# Changing a minibinder against a DUF469 protein

The target is a DUF469 domain-containing protein from Piscirickettsiaceae, possibly just one domain of it.

Target sequence: MSIEQTTQRNRRLRKKLFVGEFTVHVFEVTLQLKEMSLESFEQFVDEFIDVIEENHLILGGSGDGTRQFRGIVASEKRYASATEEDRKTIEAWLKKQPQCDEATVGELVDMNDVF

Starting minibinder: QLNKEEVEEILEAMEEVRERLKRGGKEKPVEILRSLFEFLEYLIEELKKAKNPRERERYERRVERARKLIERFIEVLEEALEREEEEEQ

Modelled complex:
């Protein structure tokens, strides 16, 4: 068995486990939102998802039935990390939105360490 | 378009992982999974409201992306749970 064949097998294991060169980083967002109509909220979330997708990211998260939204942002590519540039772009956009009283964009964290 | 079977499969996988996490006393992963699933539900409700084919396709894409994110986290959690269960044996 060649060194390249052994390395390829170990590479597949690293991919499956999201470790080594396949370590992926995500970041959290926490928003404090102004009180608004359901229609306004849906429009805000629509715009937010548009920005997320424009930057090749995916958003997941929810509100708690009040004026708080908590989310996780990841790269749209399974084995790519969100970056510091992504964090800054999303943070800058959120801080310009009149619907947000506060927007907190967390540090990049290893997806395995989110728990 | 949106496949009801696919949504039910996600629900089943999520619930199984949530029950295993609850038995292990892991509150934060349970909270995260709940949050991710609530967002998927929100997007599915928005998809149901789609008024034209362009809106429908847009929300179908969003639902699919949310589903993919949930699956990534479920895989990470299942791997972590398997390691803990093996160490306890």
């Amino acid at each position: 068995m060649s060194i390249e064949q052994t390395t390829q097998r170990n590479r597949r294991l690293r991919k499956k486990l999201f470790v080594g060169e396949f370590t992926v980083h995500v970041f959290e967002v926490t928003l404090q939102l102004k009180e608004m109509s359901l229609e306004s909220f849906e429009q805000f979330v629509d715009e937010f998802i548009d920005v997320i997708e424009e930057n090749h990211l995916i958003l997941g998260g929810s509100g708690d039935g009040t004026r708080q939204f908590r989310g996780i942002v990841a790269s749209e590519k399974r084995y790519a990390s969100a970056t510091e540039e992504d964090r800054k772009t999303i943070e800058a956009w959120l801080k310009k939105q009149p619907q947000c009283d506060e927007a907190t964009v967390g540090e990049l964290v290893d997806m395995n360490d989110v728990f | 378009q949106l496949n009801k079977e696919e949504v039910e499969e996600i629900l089943e996988a999520m619930e199984e992982v949530r029950e295993r996490l609850k038995r292990g006393g892991k509150e934060k992963p349970v909270e995260i999974l709940r949050s991710l699933f609530e967002f998927l539900e929100y997007l599915i409700e928005e998809l149901k409201k789609a008024k034209n084919p362009r809106e429908r396709e847009r929300y179908e894409r969003r639902v699919e992306r949310a589903r993919k994110l949930i699956e990534r986290f479920i895989e990470v959690l299942e791997e972590a749970l398997e390691r803990e269960e093996e160490e306890e044996q």

All structures and changes in binding described here were predicted by computer, not measured in the lab.

## 1. E38Y, K49A, R62S, A66K

With E38Y and K49A in the binder's helix 2 and R62S and A66K in helix 3, predicted affinity fell sharply from the starting baseline. The variant could not be placed reliably. E38 had hydrogen-bonded to target S62, while K49 and R62 had formed salt bridges with target E42, D46 and D50. Losing those charges may have mattered, as may crowding target I58 with a lysine at 66.

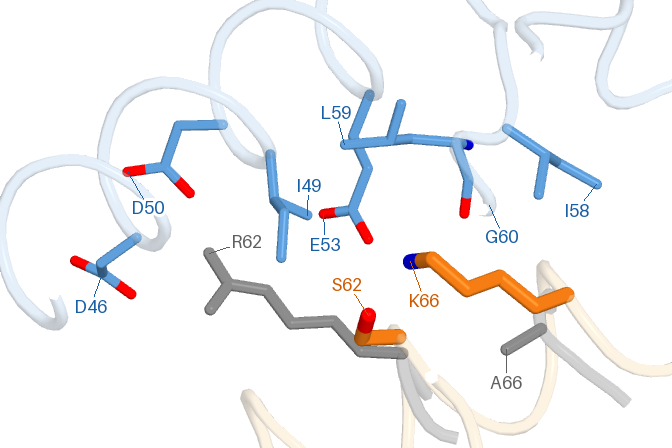
R62S and A66K on the baseline's pose near target D46, D50 and I58, with old side chains gray, new ones orange and target residues blue. These views use one predicted model apiece and draw its polar contacts as dashes; a bond that most other predictions lack is treated as absent in the text.

## 2. Y42L, R62K, R65G, L77A

The variant carrying Y42L, R62K, R65G and L77A was expected to be a weaker binder. K62 preserved the salt bridges to target D46 and D50, and A77 still met target F115. However, G65 gave up the bridges to target E53 and E76, and L42 lost tyrosine's packing against target E42 and V45. These losses probably outweighed new contacts elsewhere.

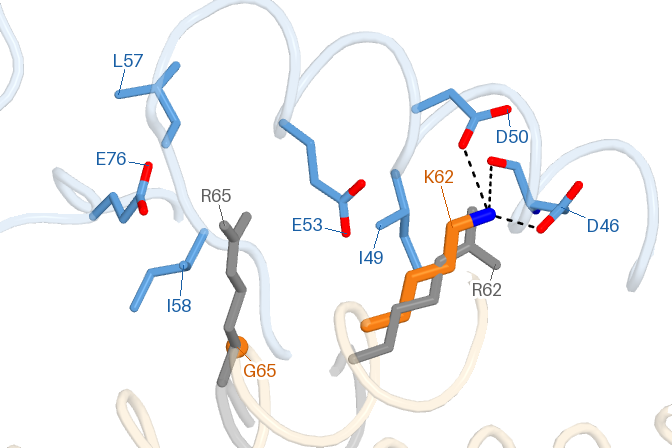
R62K and R65G with target D46, D50, E53 and E76.

## 3. S35Q, R62Q, L69I, V76E

Combining S35Q, R62Q, L69I and V76E made binding far less likely, by the model. No dependable complex emerged. The variant neutralized position 62 beside the target's acids and put a charge where V76 had nestled against target F18 and F115; either could have been costly. It also altered the residues touching target S62 and I58.

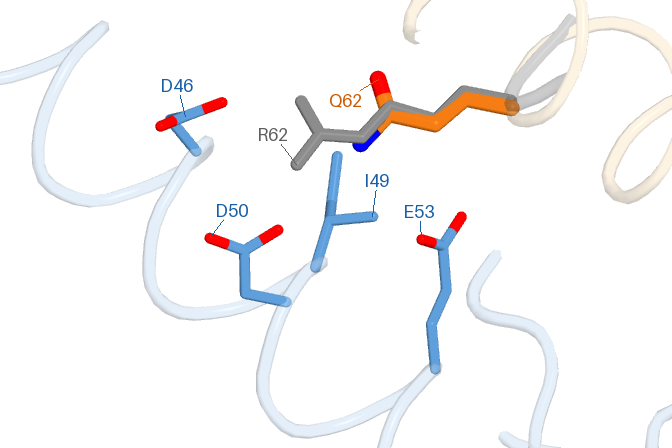
R62Q on the baseline's pose, with target D46, I49, D50 and E53.

## 4. S35D, E46K, R62K, R72Q

Predicted affinity rose with S35D, E46K, R62K and R72Q, and this variant became the baseline. In helix 2, D35 traded serine's hydrogen bonds to target S62 for a salt bridge with target R70. K46 turned a like-charge encounter with target E42 into a salt bridge.

In helix 3, K62 paired with target D50 and E53 instead of D46 and D50. Q72 removed a positive charge beside target R78, hydrogen-bonded to its backbone and lay against target F18 and M111. Better charge matching was a plausible explanation, though no change could be credited individually.

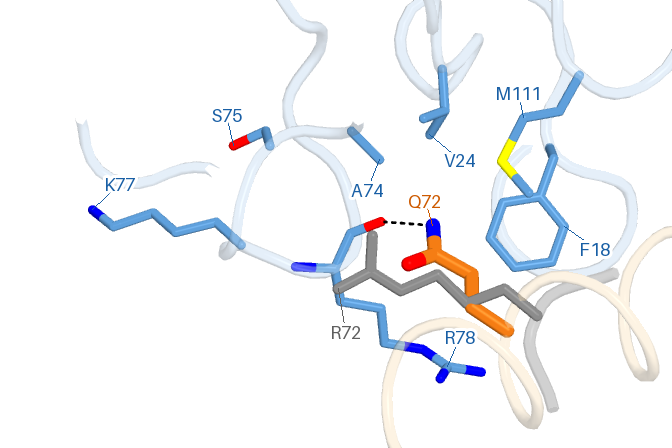
R72Q among target F18, R78 and M111.

## 5. Y59R

On its own, Y59R in helix 3 was predicted to be harmful. Tyrosine had hydrogen-bonded to target D46, whereas arginine found no lasting partner, and binder D35 lost its packing against target G61 and S62. A complementary charge was apparently no substitute for a well-placed hydrogen bond.

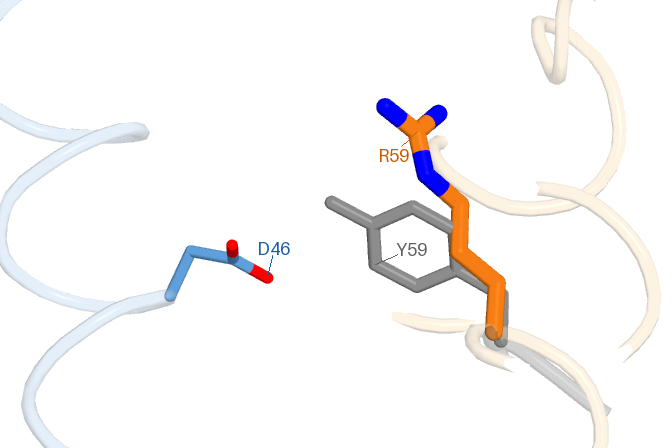
Y59R beside target D46.

## 6. L36I, R58H, Q72E, L77V

L36I, R58H, Q72E and L77V together gave what was expected to be a much weaker binder. Its position on the target was uncertain. Histidine, usually neutral, would poorly replace R58's bridges to target D46 and D50, and E72 brought charge next to hydrophobic target F18 and M111. The leucines against target G60 and F115 changed shape too, so the cause remained open.

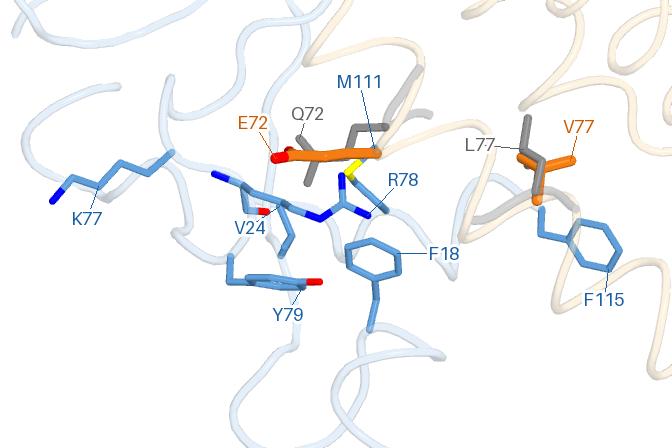
Q72E and L77V on the baseline's pose, with target F18, R78, M111 and F115.

## 7. D35W, L69D, E75K, L77F

Predicted affinity dropped steeply with D35W, L69D, E75K and L77F. The model found no convincing arrangement. W35 could not keep the salt bridge to target R70, K75 reversed the charge facing target R78, and D69 put an acid against target I58. F77 also added bulk beside target F115.

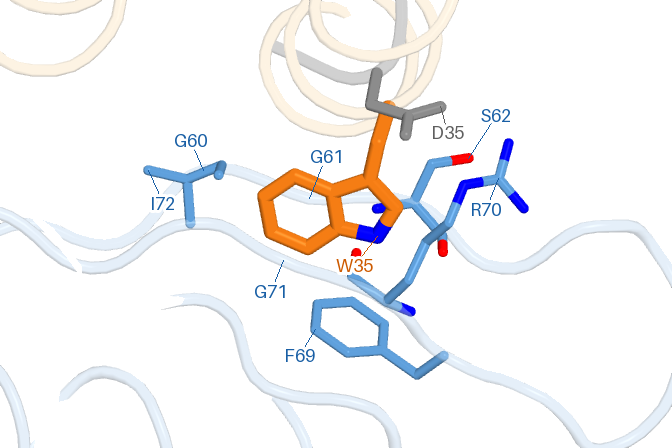
D35W on the baseline's pose, near target G61, S62 and R70.

## 8. P29E

The single change P29E, in helix 2, was predicted to be very harmful. Proline had rested against target V114; glutamate touched F115 instead. Binder L21 and K26 lost F115, though I32 and F73 gained it, and binder K28 lost its bridge to target E28. Proline's rigid, nonpolar ring may have helped organize this hydrophobic corner.

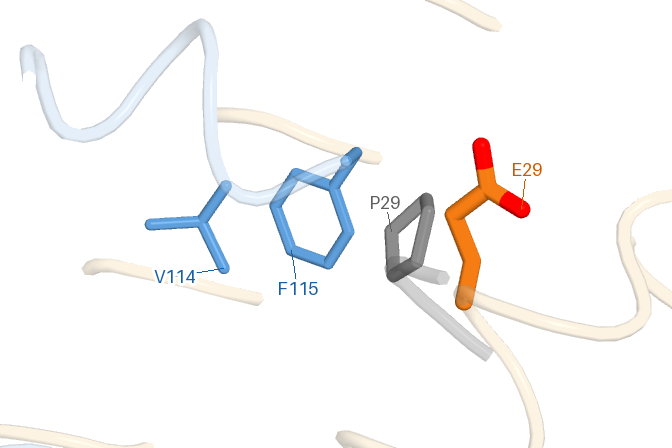
P29E with target V114 and F115.

## 9. K26M, P29E, R34Q, Y42I

With K26M, P29E, R34Q and Y42I, the design was much less likely to bind, by the model. It lacked a trustworthy pose. Q34 removed a like charge near target R70, but the variant also replaced the loop lysine touching target F115 and the tyrosine against target E42 and V45. P29E alone might have sufficed for the decline.

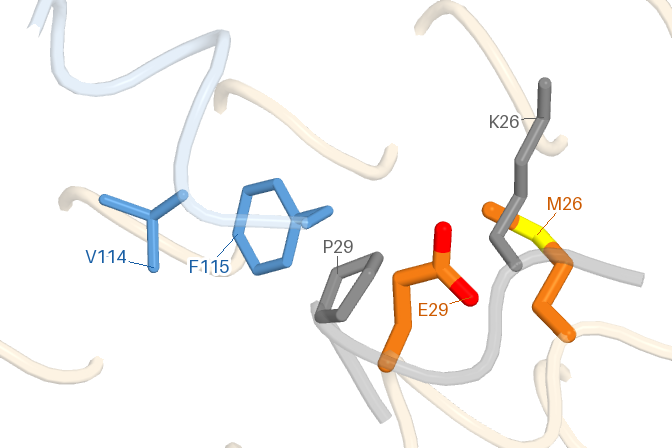
P29E and K26M near target V114 and F115.

## 10. F39W, Y42M, R83L, E84R

A large fall in predicted affinity followed F39W, Y42M, R83L and E84R. The docking was unreliable. F39 had fitted among target V45, I49, L59, G60, G61 and F69, where tryptophan may have been too large. Y42's ring was lost as well, and R83 and E84 had touched target L17 and F115.

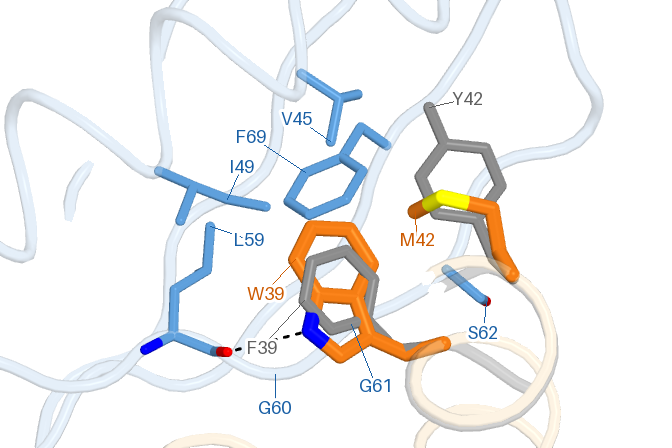
F39W and Y42M with target V45, I49, L59 and F69.

## 11. E31A, E38T, R58M, E79L

The combination of E31A, E38T, R58M and E79L was expected to bind far more weakly. L79 spread across target K16, L17 and F18, but A31 lost the salt bridge to target R70, M58 those to target D46 and D50, and T38 the hydrogen bond to target S62. Extra hydrophobic contact seemingly could not repay these polar losses.

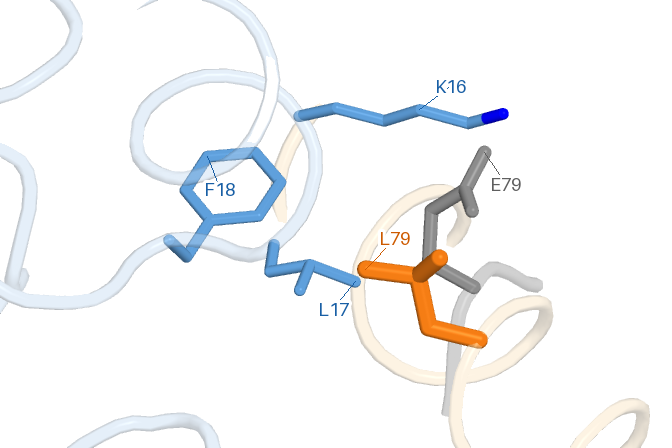
E79L against target K16, L17 and F18.

## 12. R58N, Y59N, K68N, L81W

In helix 3, R58N, Y59N, K68N and L81W were jointly predicted to be very harmful. The complex was poorly defined. Short asparagines may have failed to reach target D46, which R58 and Y59 had engaged, and tryptophan enlarged a residue lying against target F115. K68 had had no regular partner.

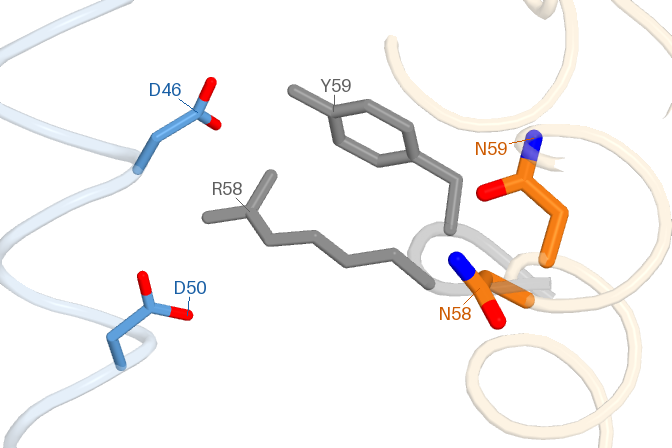
R58N and Y59N on the baseline's pose, with target D46 and D50.

## 13. L81S

L81S alone, late in helix 3, lowered predicted affinity greatly. The small, polar serine lost leucine's contact with target F115. Binder K26 and A80 also let go of that ring, although F73 gained it. Leucine may have helped shape the hydrophobic surroundings of F115.

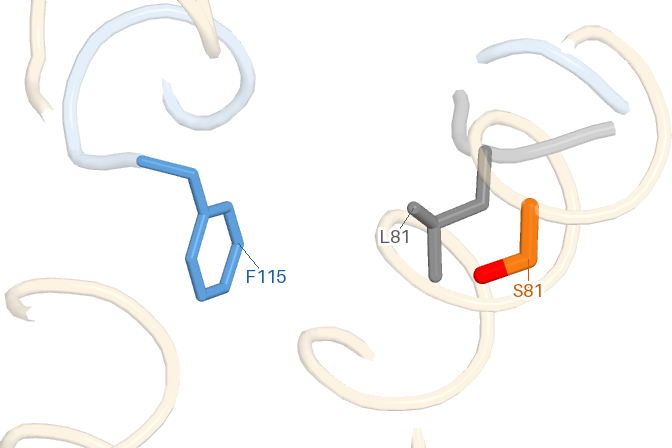
L81S beside target F115.

## 14. R83M

By the model, R83M near the end of helix 3 made binding far less likely. No reliable pose remained. Arginine had only leaned against target L17, which methionine should also suit, so the contacts did not explain the result.

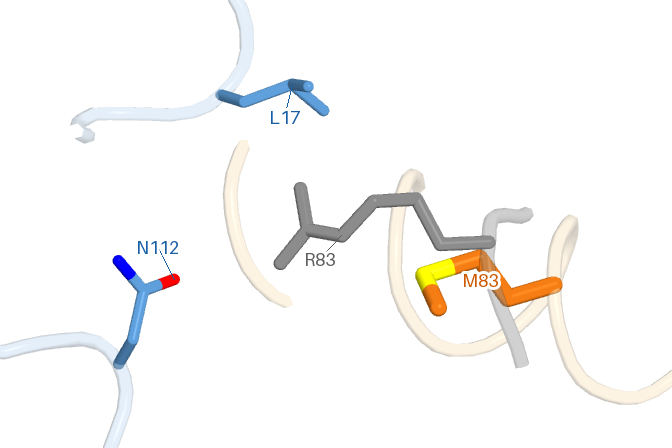
R83M near target L17 and N112.

## 15. R34Y, Y59E, L77D, R83K

The variant with R34Y, Y59E, L77D and R83K was expected to be a far weaker binder. The model could not settle on its placement. E59 set an acid opposite target D46, and D77 set another against the ring of target F115. Those mismatches may have overwhelmed any relief from removing R34 near target R70, while K83 kept its charge beside target L17.

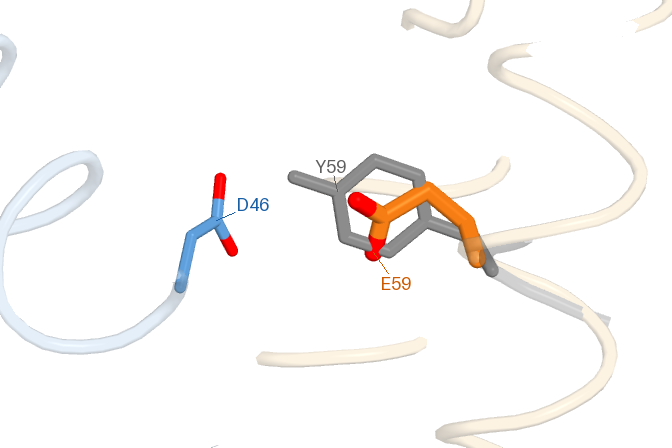
Y59E on the baseline's pose, opposite target D46.

## 16. L77G

L77G in helix 3 was predicted to be helpful, and was carried into the baseline. Glycine only grazed target F115, but binder F73 and V76 now pressed against it, and K26 exchanged packing for a hydrogen bond to its backbone. Binder L81 lost F115 and I32 lost target V114.

Glycine usually destabilizes helices, yet here the extra room may have let F115 settle differently. Alanine, valine, phenylalanine and aspartate had been tried at 77 only alongside other changes, so their own effects were unknown.

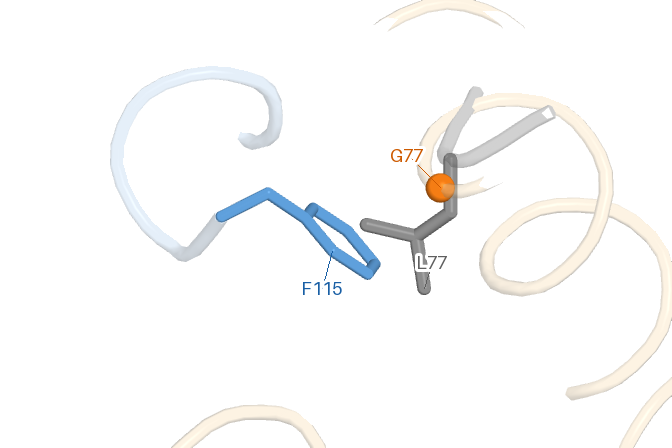
L77G beside target F115.

## 17. R58K

Predicted affinity stayed about level with R58K in helix 3, and the baseline kept arginine. Lysine retained the charge but merely brushed target D50, where arginine had formed a salt bridge. That particular bridge therefore seemed dispensable.

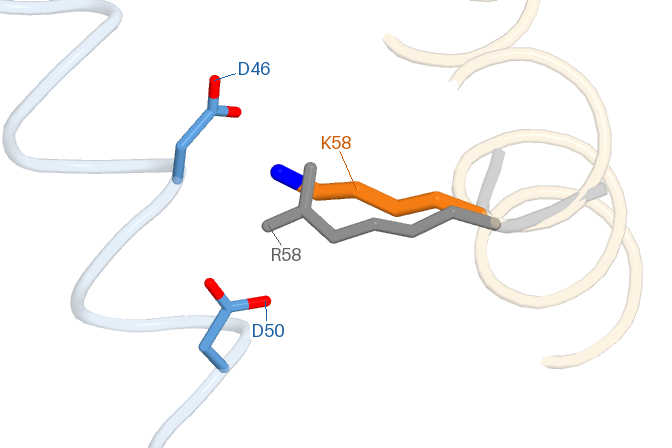
R58K with target D46 and D50.

## 18. E38D, Y42I, E75V, V76L

E38D, Y42I, E75V and V76L sent predicted affinity far down. The binding geometry was left in doubt. V75 could not bridge to target R78, and L76 may have overfilled valine's space among target F18, M111, N112 and F115. The variant also shortened the hydrogen-bond partner of target S62 and removed the ring against target E42.

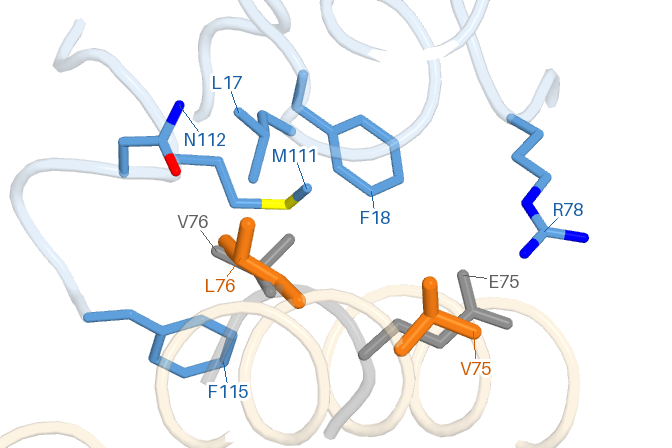
V76L and E75V among target F18, R78, M111 and F115.

## What the predictions favor

The best design, variant 16, carried S35D, E46K, R62K, R72Q and L77G. It had a confidently modelled interface and was expected to be a much stronger binder than the start.

Final sequence: QLNKEEVEEILEAMEEVRERLKRGGKEKPVEILRDLFEFLEYLIEKLKKAKNPRERERYERKVERARKLIEQFIEVGEEALEREEEEEQ

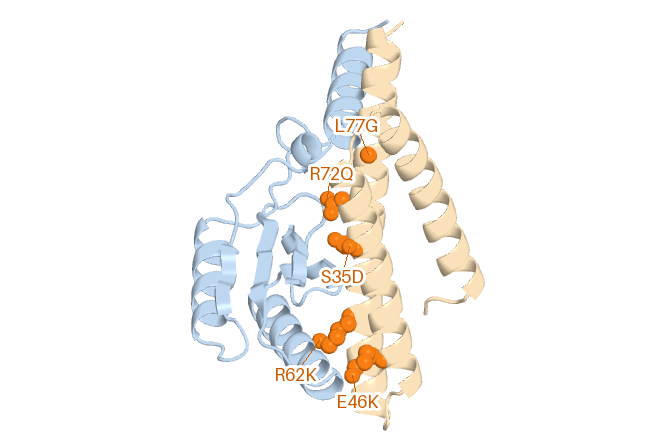
The final complex, with the target pale blue, the binder pale orange and changed side chains as orange spheres.

The predictions favored hydrophobic contact in two areas. Binder L36, F39 and L69 covered the target strand from I58 to G61, while P29, F73 and V76 gathered around target V114 and F115. Single changes supported proline at 29 and glycine at 77, as well as leucine at 81 and arginine at 83, although those last two made no target contact in the final model.

Around these areas, the preferred design matched the target's charges. Binder K46, K62 and R65 faced target E42, D50, E53 and E76, and position 58 accepted arginine or lysine. Binder E31 and D35 met target R70, E75 met R78, and E79 met K16. Neutral Q72 sat beside target R78, and tyrosine at 59 served target D46 better than arginine did.

The predictions argued against like charges facing each other, acids against hydrophobic patches, lost polar partners, and extra bulk at binder positions 39 and 76. Most of those warnings came from combined changes, making them less certain than the lessons from single ones.